# Substitutions in an antibody Fv directed at a STAS domain

The binder covered an exposed loop and strand near the target's N-terminus, the neighbouring strands, and the end of a helix. The target was a STAS domain-containing protein from Gammaproteobacteria.

Target sequence: MFGNEWMTTHMAESITYQLEKFSDISKAESLHEKLESYLNDGVNVSIDASQVERIDTSAMQILLSLFATMEKQHMQYSISNPSEPFVKAASLLGVSEFLKLQH

Starting Fv: VH: EVQLVESGGGLVQPGGSLRLSCAASGFDVEYDPIHWVRQAPGKGLEWIGEIQVNFGSTNVHEKFKDRFTISVDKAKNSAYLQMNSLRAEDTAVYYCTRFVRDQDTGELTPVWGQGTLVTVSS VL: DIQLTQSPSSLSASVGDRVTITCRASESVKLGSRDKLQWYQQKPGKAPKLLIYAASKLQSGVPSRFSGSGSGTDFTLTISSLQPEDFATYYCQQNKYPVTFGQGTKLEIK

This is the structural model for those sequences.
Amino acid sequence: MFGNEWMTTHMAESITYQLEKFSDISKAESLHEKLESYLNDGVNVSIDASQVERIDTSAMQILLSLFATMEKQHMQYSISNPSEPFVKAASLLGVSEFLKLQH
Amino acid sequence: EVQLVESGGGLVQPGGSLRLSCAASGFDVEYDPIHWVRQAPGKGLEWIGEIQVNFGSTNVHEKFKDRFTISVDKAKNSAYLQMNSLRAEDTAVYYCTRFVRDQDTGELTPVWGQGTLVTVSS
Amino acid sequence: DIQLTQSPSSLSASVGDRVTITCRASESVKLGSRDKLQWYQQKPGKAPKLLIYAASKLQSGVPSRFSGSGSGTDFTLTISSLQPEDFATYYCQQNKYPVTFGQGTKLEIK
């Protein structure tokens, strides 16, 4: 099949969620609850990673789980303005391509 | 404070072209969807299309695809509606709007401009 | 495109009346777990103002006399006790893709 992008459902509304400067285990439950509510509301999701100075594995796994679910449901998602620490963390976990950080 | 301000409306002859501007403040137009909606005098609301730069998508309703184009200039933090081959039935107030959810409450918080009038007349 | 048909197209009512306006969609407006259906109020010369989103959720700052109900294809906006400032045109709008609006309901106060 040519071009997966035309199979994606475009939704009229979206949300931009700004990741905190330090995204660690102490914030993981709140992040998970918020992102799951967006999934249930059926909106496009942009994650603003511009302020990230540190992101641990638990927060990254929550993002990966959200995006994997959105991919299965043909929903749109993006990481916007990823900081250098965010990009490095994604590279160390080997998920840069899945998160669409290559350009 | 989040705001949208339309400009560029005016009187134009049939067959002419006009570019409307939607200047955004309080947010980056690159990351939020911007929609264009019009309303002919005494008539209802009609969706024209949208642009979502961060998802790489621009969608113009089939009715307008051959004449209208939507774009964004990141440097000016503005969206544009380019209208070509204008007809009398294109006479309307044109609005831009932002359809986004509040990240904390989940509440739909649309922002509308004040509108700009386009009159297509000989 | 999902067509939205409002009823009635216009009505007159008195202050204090209960008013209902219906919106019927040509197909379901559900996406995920939510009905993607909004209600707007528009006064002459003004941009539309959101009243209700997701079929039944009241926007902040909107008086509680406004309520929305329904699911799937059939929706209702209710004003429980009409006030003089409620004189306006009301639109339903769905935002499954592509976005469409109902034709409007003009509410006039007797």

All structures and changes in binding came from computation, not experiment. H: and L: mark the binder's heavy and light chains, each numbered sequentially; unprefixed residues belong to the target. Each variant was built on and compared with the baseline, the best design up to that point.

## Heavy-chain loops and the Ala12–Glu13 segment

The first variant changed H:phenylalanine 99 to leucine and L:valine 99 to threonine. The old residues lay against Glu13 and grazed Ala12, respectively. The pair rendered the binder neither more nor less potent in prediction and was not kept. H:Leu99 touched Ala12 and Glu13 and formed a backbone bond with Ser14, suggesting that an aromatic ring was dispensable here.

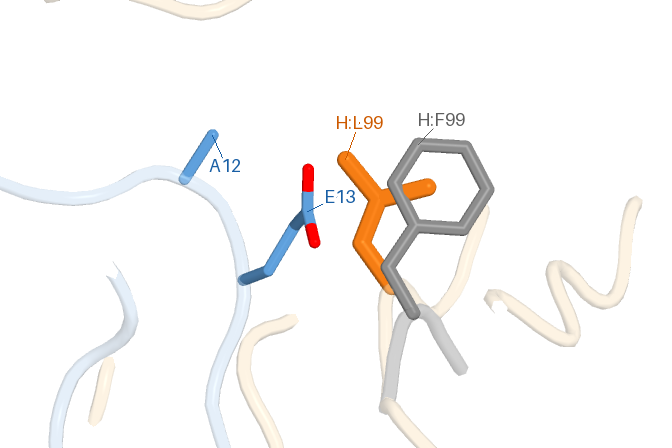
H:phenylalanine 99 to leucine beside Ala12 and Glu13, with the old side chain gray, the new one orange and target residues blue. Only one of the repeated predictions is pictured each time, with dashes for its possible hydrogen bonds; the text counts only contacts that most of the models share.

The next combined H:histidine 35 to tyrosine, H:serine 57 to proline, H:phenylalanine 99 to tyrosine and H:aspartate 102 to asparagine. H:His35 had hydrogen-bonded to the Ala12 backbone and H:Phe99 had touched Glu13; the others were peripheral. In this binder, the set reduced predicted binding. No reliable pose emerged, leaving the cause unresolved.

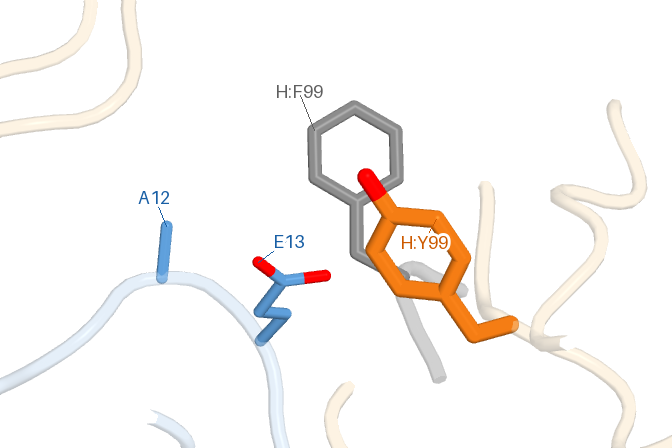
H:phenylalanine 99 to tyrosine near Ala12 and Glu13, overlaid on the baseline pose.

Another variant changed H:serine 57 to aspartate, at the fringe of His10 and Gln76, and H:aspartate 104 to lysine, where the backbone had bonded to Lys34. Following these substitutions, the binder was expected to bind far less tightly. Its placement was uncertain, but a positive charge near Lys34 may have been repelled.

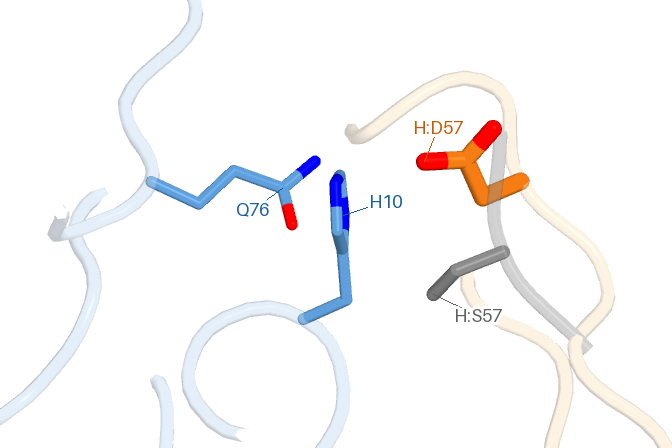
H:serine 57 to aspartate with His10 and Gln76.

H:tyrosine 31 to isoleucine, H:proline 33 to arginine, H:aspartate 102 to phenylalanine and H:leucine 108 to proline came next. The original residues had met Ser80 and Asn81, Ser14, the edge of Ile15, and Glu13, respectively. Computed affinity stood below the baseline's. Without a dependable pose, contacts offered no explanation.

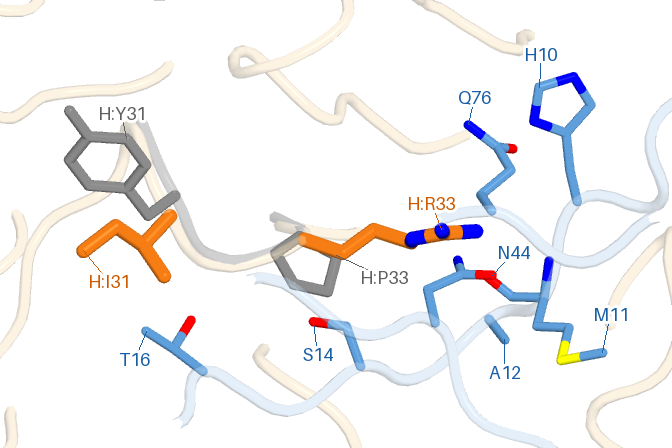
H:tyrosine 31 to isoleucine and H:proline 33 to arginine, overlaid on the baseline pose near Ala12, Ser14 and Thr16.

## The strand face and the helix end

The following variant carried H:tyrosine 31 to leucine, H:glutamine 52 to arginine, H:glycine 106 to asparagine and L:asparagine 95 to leucine. H:Tyr31 had touched Ser80 and Asn81, while H:Gln52 had bonded to Met11 and Asn44, and L:Asn95 to Glu13. H:Gly106 had no stable partner. Modelled binding tentatively improved, and this became the baseline.

H:Leu31 touched Asp48 and bonded through its backbone to Thr16, and H:Arg52 bonded to Gln76. H:Asn106 rested on Tyr38 and bonded to Asp41, while L:Leu95 lay against Glu13 and paired backbones with Ala12. These contacts plausibly outweighed those lost, including the H:His35 bond to Ala12, but no substitution could be credited alone.

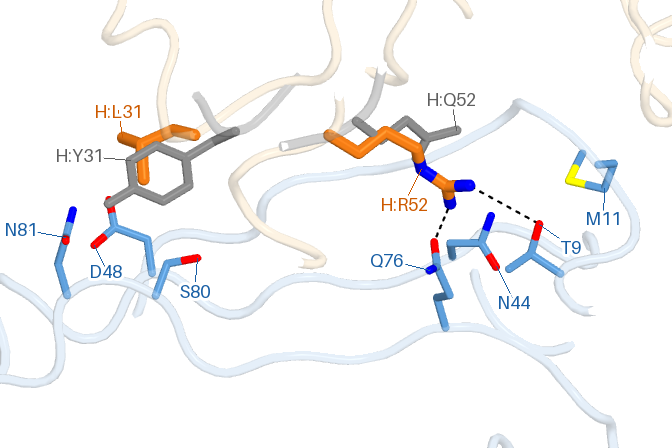
H:tyrosine 31 to leucine and H:glutamine 52 to arginine among Met11, Asn44, Asp48, Gln76, Ser80 and Asn81.

H:proline 33 to isoleucine was then paired with H:asparagine 54 to isoleucine. The proline had skimmed Ser14; the asparagine had touched Ser46 and bonded to Thr16 and Ser78. As a result of the pair, much predicted affinity was lost. No pose was trustworthy, though isoleucine's side chain cannot hydrogen-bond and probably suited this hydroxyl-rich patch poorly.

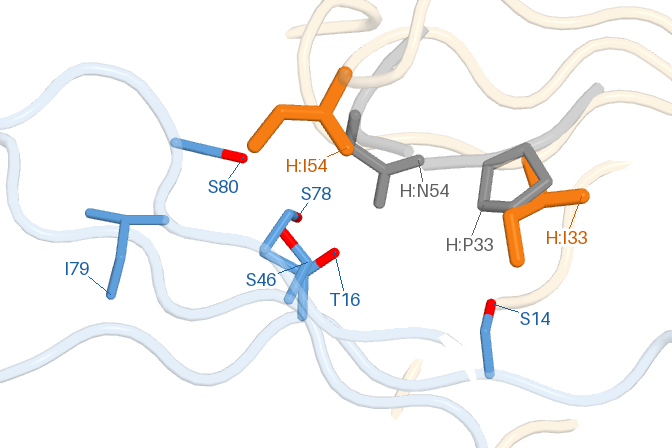
H:asparagine 54 to isoleucine and H:proline 33 to isoleucine, overlaid on the baseline pose near Ser14, Thr16, Ser46 and Ser78.

## Light-chain loops around Met11 and Asp41

L:leucine 31 to glycine accompanied L:lysine 96 to valine. The leucine had contacted His10, Met11 and Gly42, whereas the lysine had only brushed His10 and Met11. Together they rendered the binder more potent in prediction and were carried forward. L:Val96 settled against Met11 and paired backbones with Ala12, while L:Gly31 made only glancing contact. Smaller side chains may have let the target loop sit closer.

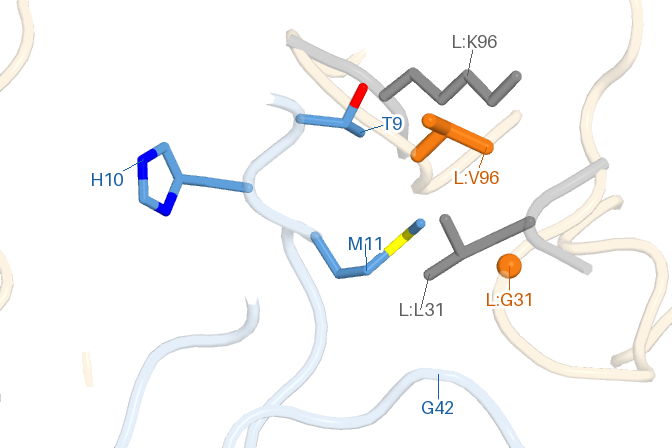
L:lysine 96 to valine and L:leucine 31 to glycine with Thr9, His10, Met11 and Gly42.

Three reversions, H:leucine 31 to tyrosine, H:asparagine 106 to glycine and L:valine 96 to lysine, were combined with L:serine 33 to asparagine. The outgoing residues had engaged Thr16, Tyr38 and Asp41, Met11 and Ala12, and Asn40, respectively. In this binder, the combination reduced computed binding. H:Tyr31 regained Ser80 and Asn81, but H:Gly106 lost steady contact and L:Lys96 lacked the Ala12 bond, losses that may have mattered more.

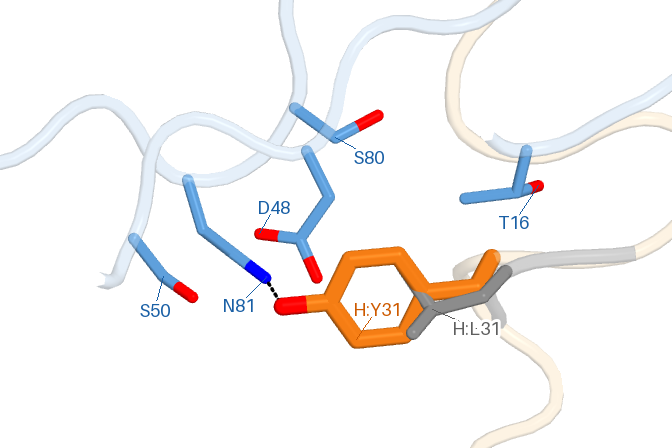
H:leucine 31 to tyrosine with Thr16, Asp48, Ser50, Ser80 and Asn81.

L:arginine 34 to threonine and L:leucine 95 to serine replaced a salt-bridge partner of Asp41 and a residue lying against Ala12 and Glu13. Following these substitutions, the binder was predicted to bind less tightly. L:Ser95 bonded to Glu13, but the salt bridge and the L:Val96 bond to Ala12 disappeared; either loss could have contributed.

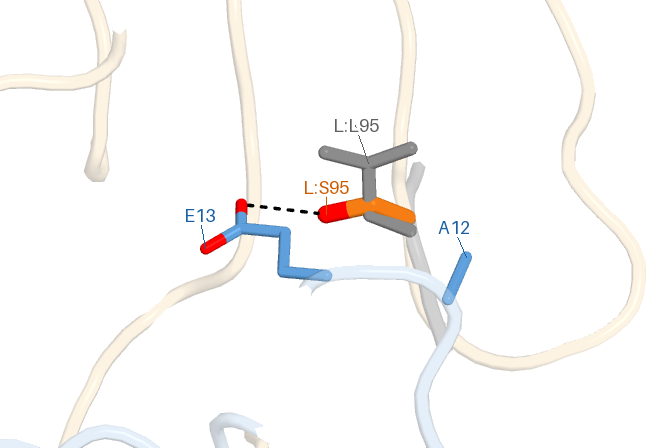
L:leucine 95 to serine beside Ala12 and Glu13.

The next variant comprised H:histidine 35 to tryptophan, H:asparagine 106 to proline and L:serine 33 to lysine. H:His35 had by then only grazed Ala12, H:Asn106 had engaged Tyr38 and Asp41, and L:Ser33 had bonded to Asn40. Predicted affinity stood about level with the baseline, which was retained. H:Pro106 made no steady contact, and L:Lys33 kept the backbone bond to Asn40. New contacts of H:Arg101 with Tyr38 and L:Arg34 with Glu13 may have compensated.

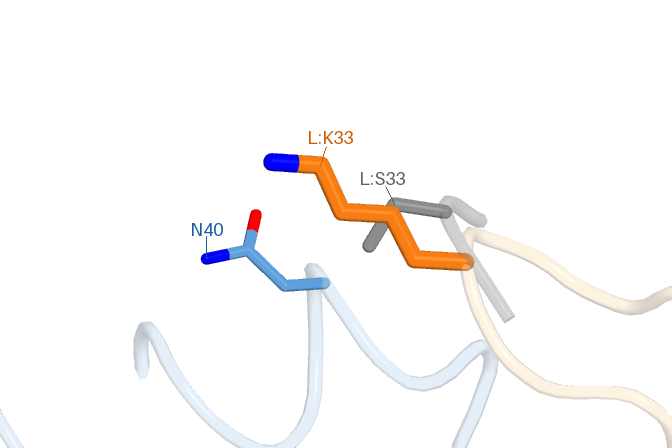
L:serine 33 to lysine beside Asn40.

## The Ser14–Thr16 strand and its surroundings

H:aspartate 32 to asparagine, H:proline 33 to alanine and H:valine 100 to glycine were made together. The proline had rested on Ser14, while the aspartate and valine had lightly touched Thr16 and Ser14, respectively. Modelled binding tentatively improved, and the variant became the baseline. The new residues made little or no contact, but H:Asn54 gained hydrogen bonds to Ser46 and Ser80, and H:Ser57 to Gln76. The benefit was probably indirect, through repositioning of the neighbouring loop.

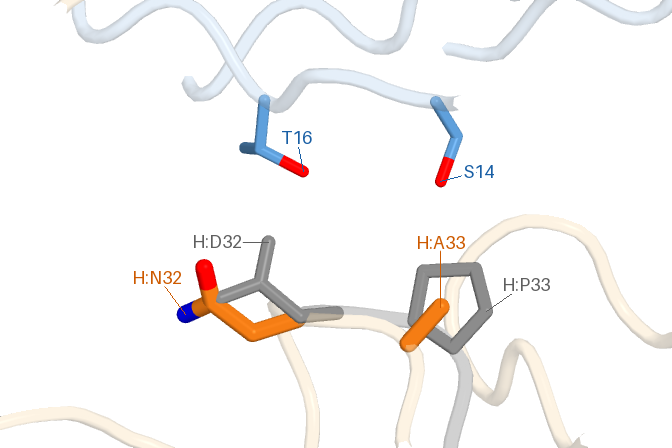
H:proline 33 to alanine and H:aspartate 32 to asparagine near Ser14 and Thr16.

H:arginine 52 to tyrosine was combined with H:phenylalanine 55 to leucine. The arginine had bonded to Met11 and Gln76, and the ring had covered Ser14, Asn44, Val45, Ser46, Gln76 and Tyr77. As a result of the pair, a large amount of computed affinity was lost. H:Tyr52 bonded instead to Ile15 and Thr16, and H:Leu55 reached only Ser46, Gln76 and Tyr77. Reduced coverage and the lost arginine bonds were both plausible causes.

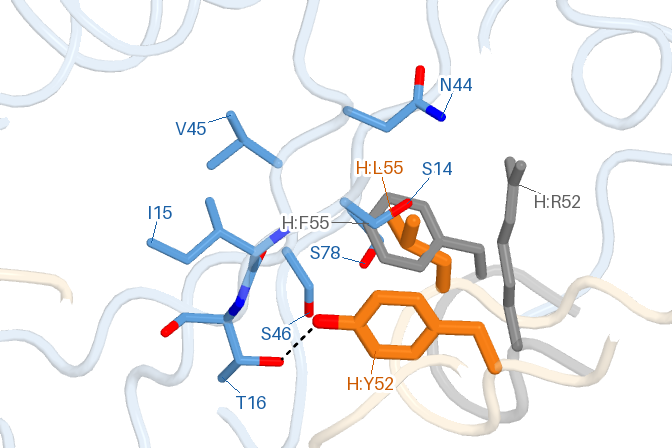
H:phenylalanine 55 to leucine and H:arginine 52 to tyrosine with Ser14, Ile15, Thr16, Asn44, Val45 and Ser46.

A further variant carried H:aspartate 104 to glutamate, H:asparagine 106 to threonine, L:leucine 95 to glycine and L:tyrosine 97 to phenylalanine. The old residues had engaged Lys34, Tyr38 and Asp41, Ala12 and Glu13, and Thr9, respectively. The set rendered the binder less potent in prediction. H:Glu104 preserved the Lys34 salt bridge, and L:Phe97 shifted to His10. However, H:Thr106 lost Asp41, L:Gly95 lost Glu13 and L:Val96 lost its Ala12 bond, perhaps jointly loosening the fit.

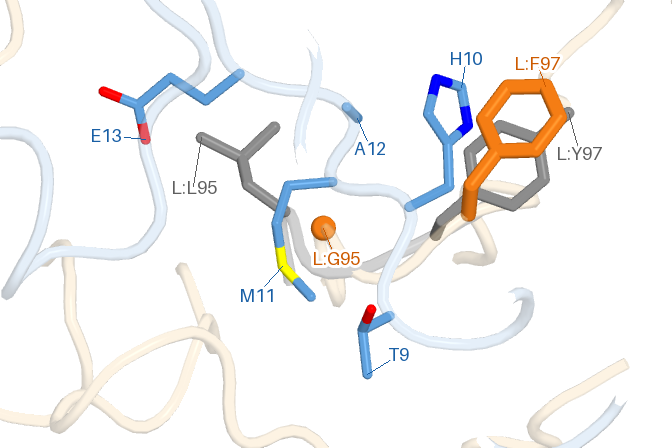
L:tyrosine 97 to phenylalanine and L:leucine 95 to glycine along Thr9 to Glu13.

H:asparagine 54 to threonine, H:aspartate 104 to tyrosine and L:tyrosine 97 to serine followed. H:Asn54 had bonded to Thr16, Ser46, Ser78 and Ser80, H:Asp104 had formed a salt bridge with Lys34, and L:Tyr97 had touched Thr9. In this binder, the set sharply reduced predicted binding. Of the asparagine's bonds, H:Thr54 kept only the backbone one to Ser78. H:Tyr104 merely brushed Lys34, and L:Ser97 paired backbones with His10. Losing polar anchors at separate sites was the likely cost.

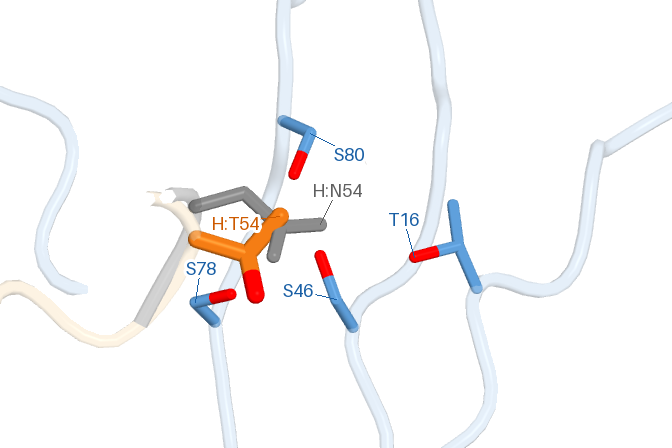
H:asparagine 54 to threonine among Thr16, Ser46, Ser78 and Ser80.

H:phenylalanine 55 to asparagine was tested with L:serine 33 to alanine and L:valine 99 to isoleucine. The ring had spanned the strand face, the serine had bonded to Asn40, and the valine had grazed Ala12. Following these substitutions, the binder was expected to bind far less tightly. L:Ile99 touched Ala12 and L:Ala33 kept its backbone bond, but H:Asn55 had no stable contact. Neighbouring bonds to Thr16 and Met11 also vanished, suggesting that the ring had helped seat the heavy chain.

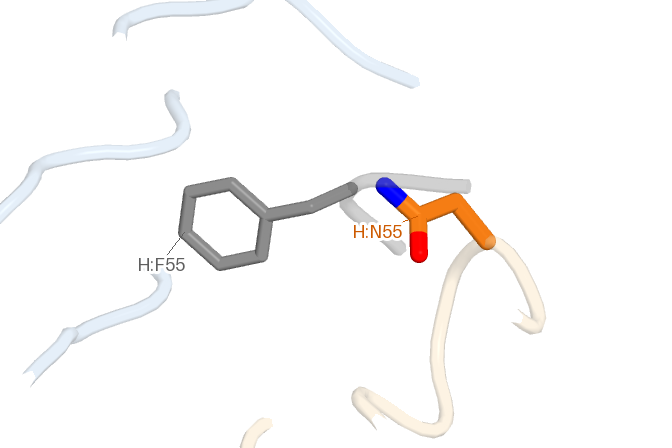
H:phenylalanine 55 to asparagine, with the baseline laid onto the variant's pose and no target residue near enough to draw.

## What the target favored

The best design combined H:Leu31, H:Asn32, H:Ala33, H:Arg52, H:Gly100, H:Asn106, L:Gly31, L:Leu95 and L:Val96. It was predicted to bind far better than the starting Fv, with a confidently modelled interface.

Final Fv: VH: EVQLVESGGGLVQPGGSLRLSCAASGFDVELNAIHWVRQAPGKGLEWIGEIRVNFGSTNVHEKFKDRFTISVDKAKNSAYLQMNSLRAEDTAVYYCTRFGRDQDTNELTPVWGQGTLVTVSS VL: DIQLTQSPSSLSASVGDRVTITCRASESVKGGSRDKLQWYQQKPGKAPKLLIYAASKLQSGVPSRFSGSGSGTDFTLTISSLQPEDFATYYCQQLVYPVTFGQGTKLEIK

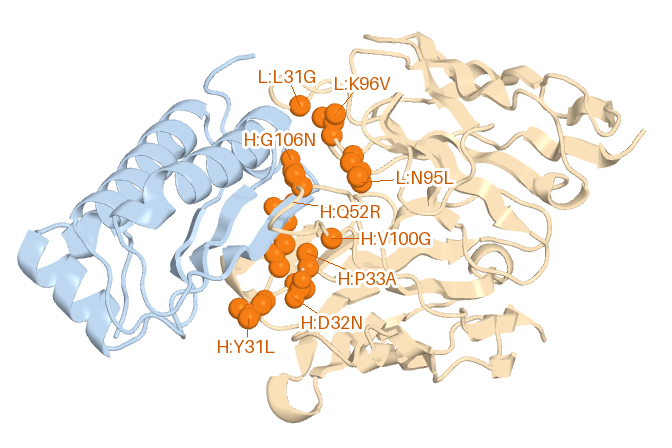
The final complex, with the target pale blue, the binder pale orange and substituted side chains as orange spheres.

Although no substitution was tested alone, the predictions favored an aromatic ring at H:55 across the strands, an amide at H:54 among Thr16, Ser46 and Ser80, and H:Arg52 reaching Met11 and Gln76. Acidic Glu13 and Asp41 were met by basic H:Arg101, L:Arg34 and L:Lys36, and Lys34 by an acid at H:104. Aliphatic residues at L:95 and L:96 accompanied backbone pairing with Ala12, and small residues suited H:33, H:100 and L:31.

The predictions argued against shrinking H:Phe55 or L:Leu95, replacing H:Asn54, putting bulk at H:33, or removing the charges facing Lys34 and Asp41.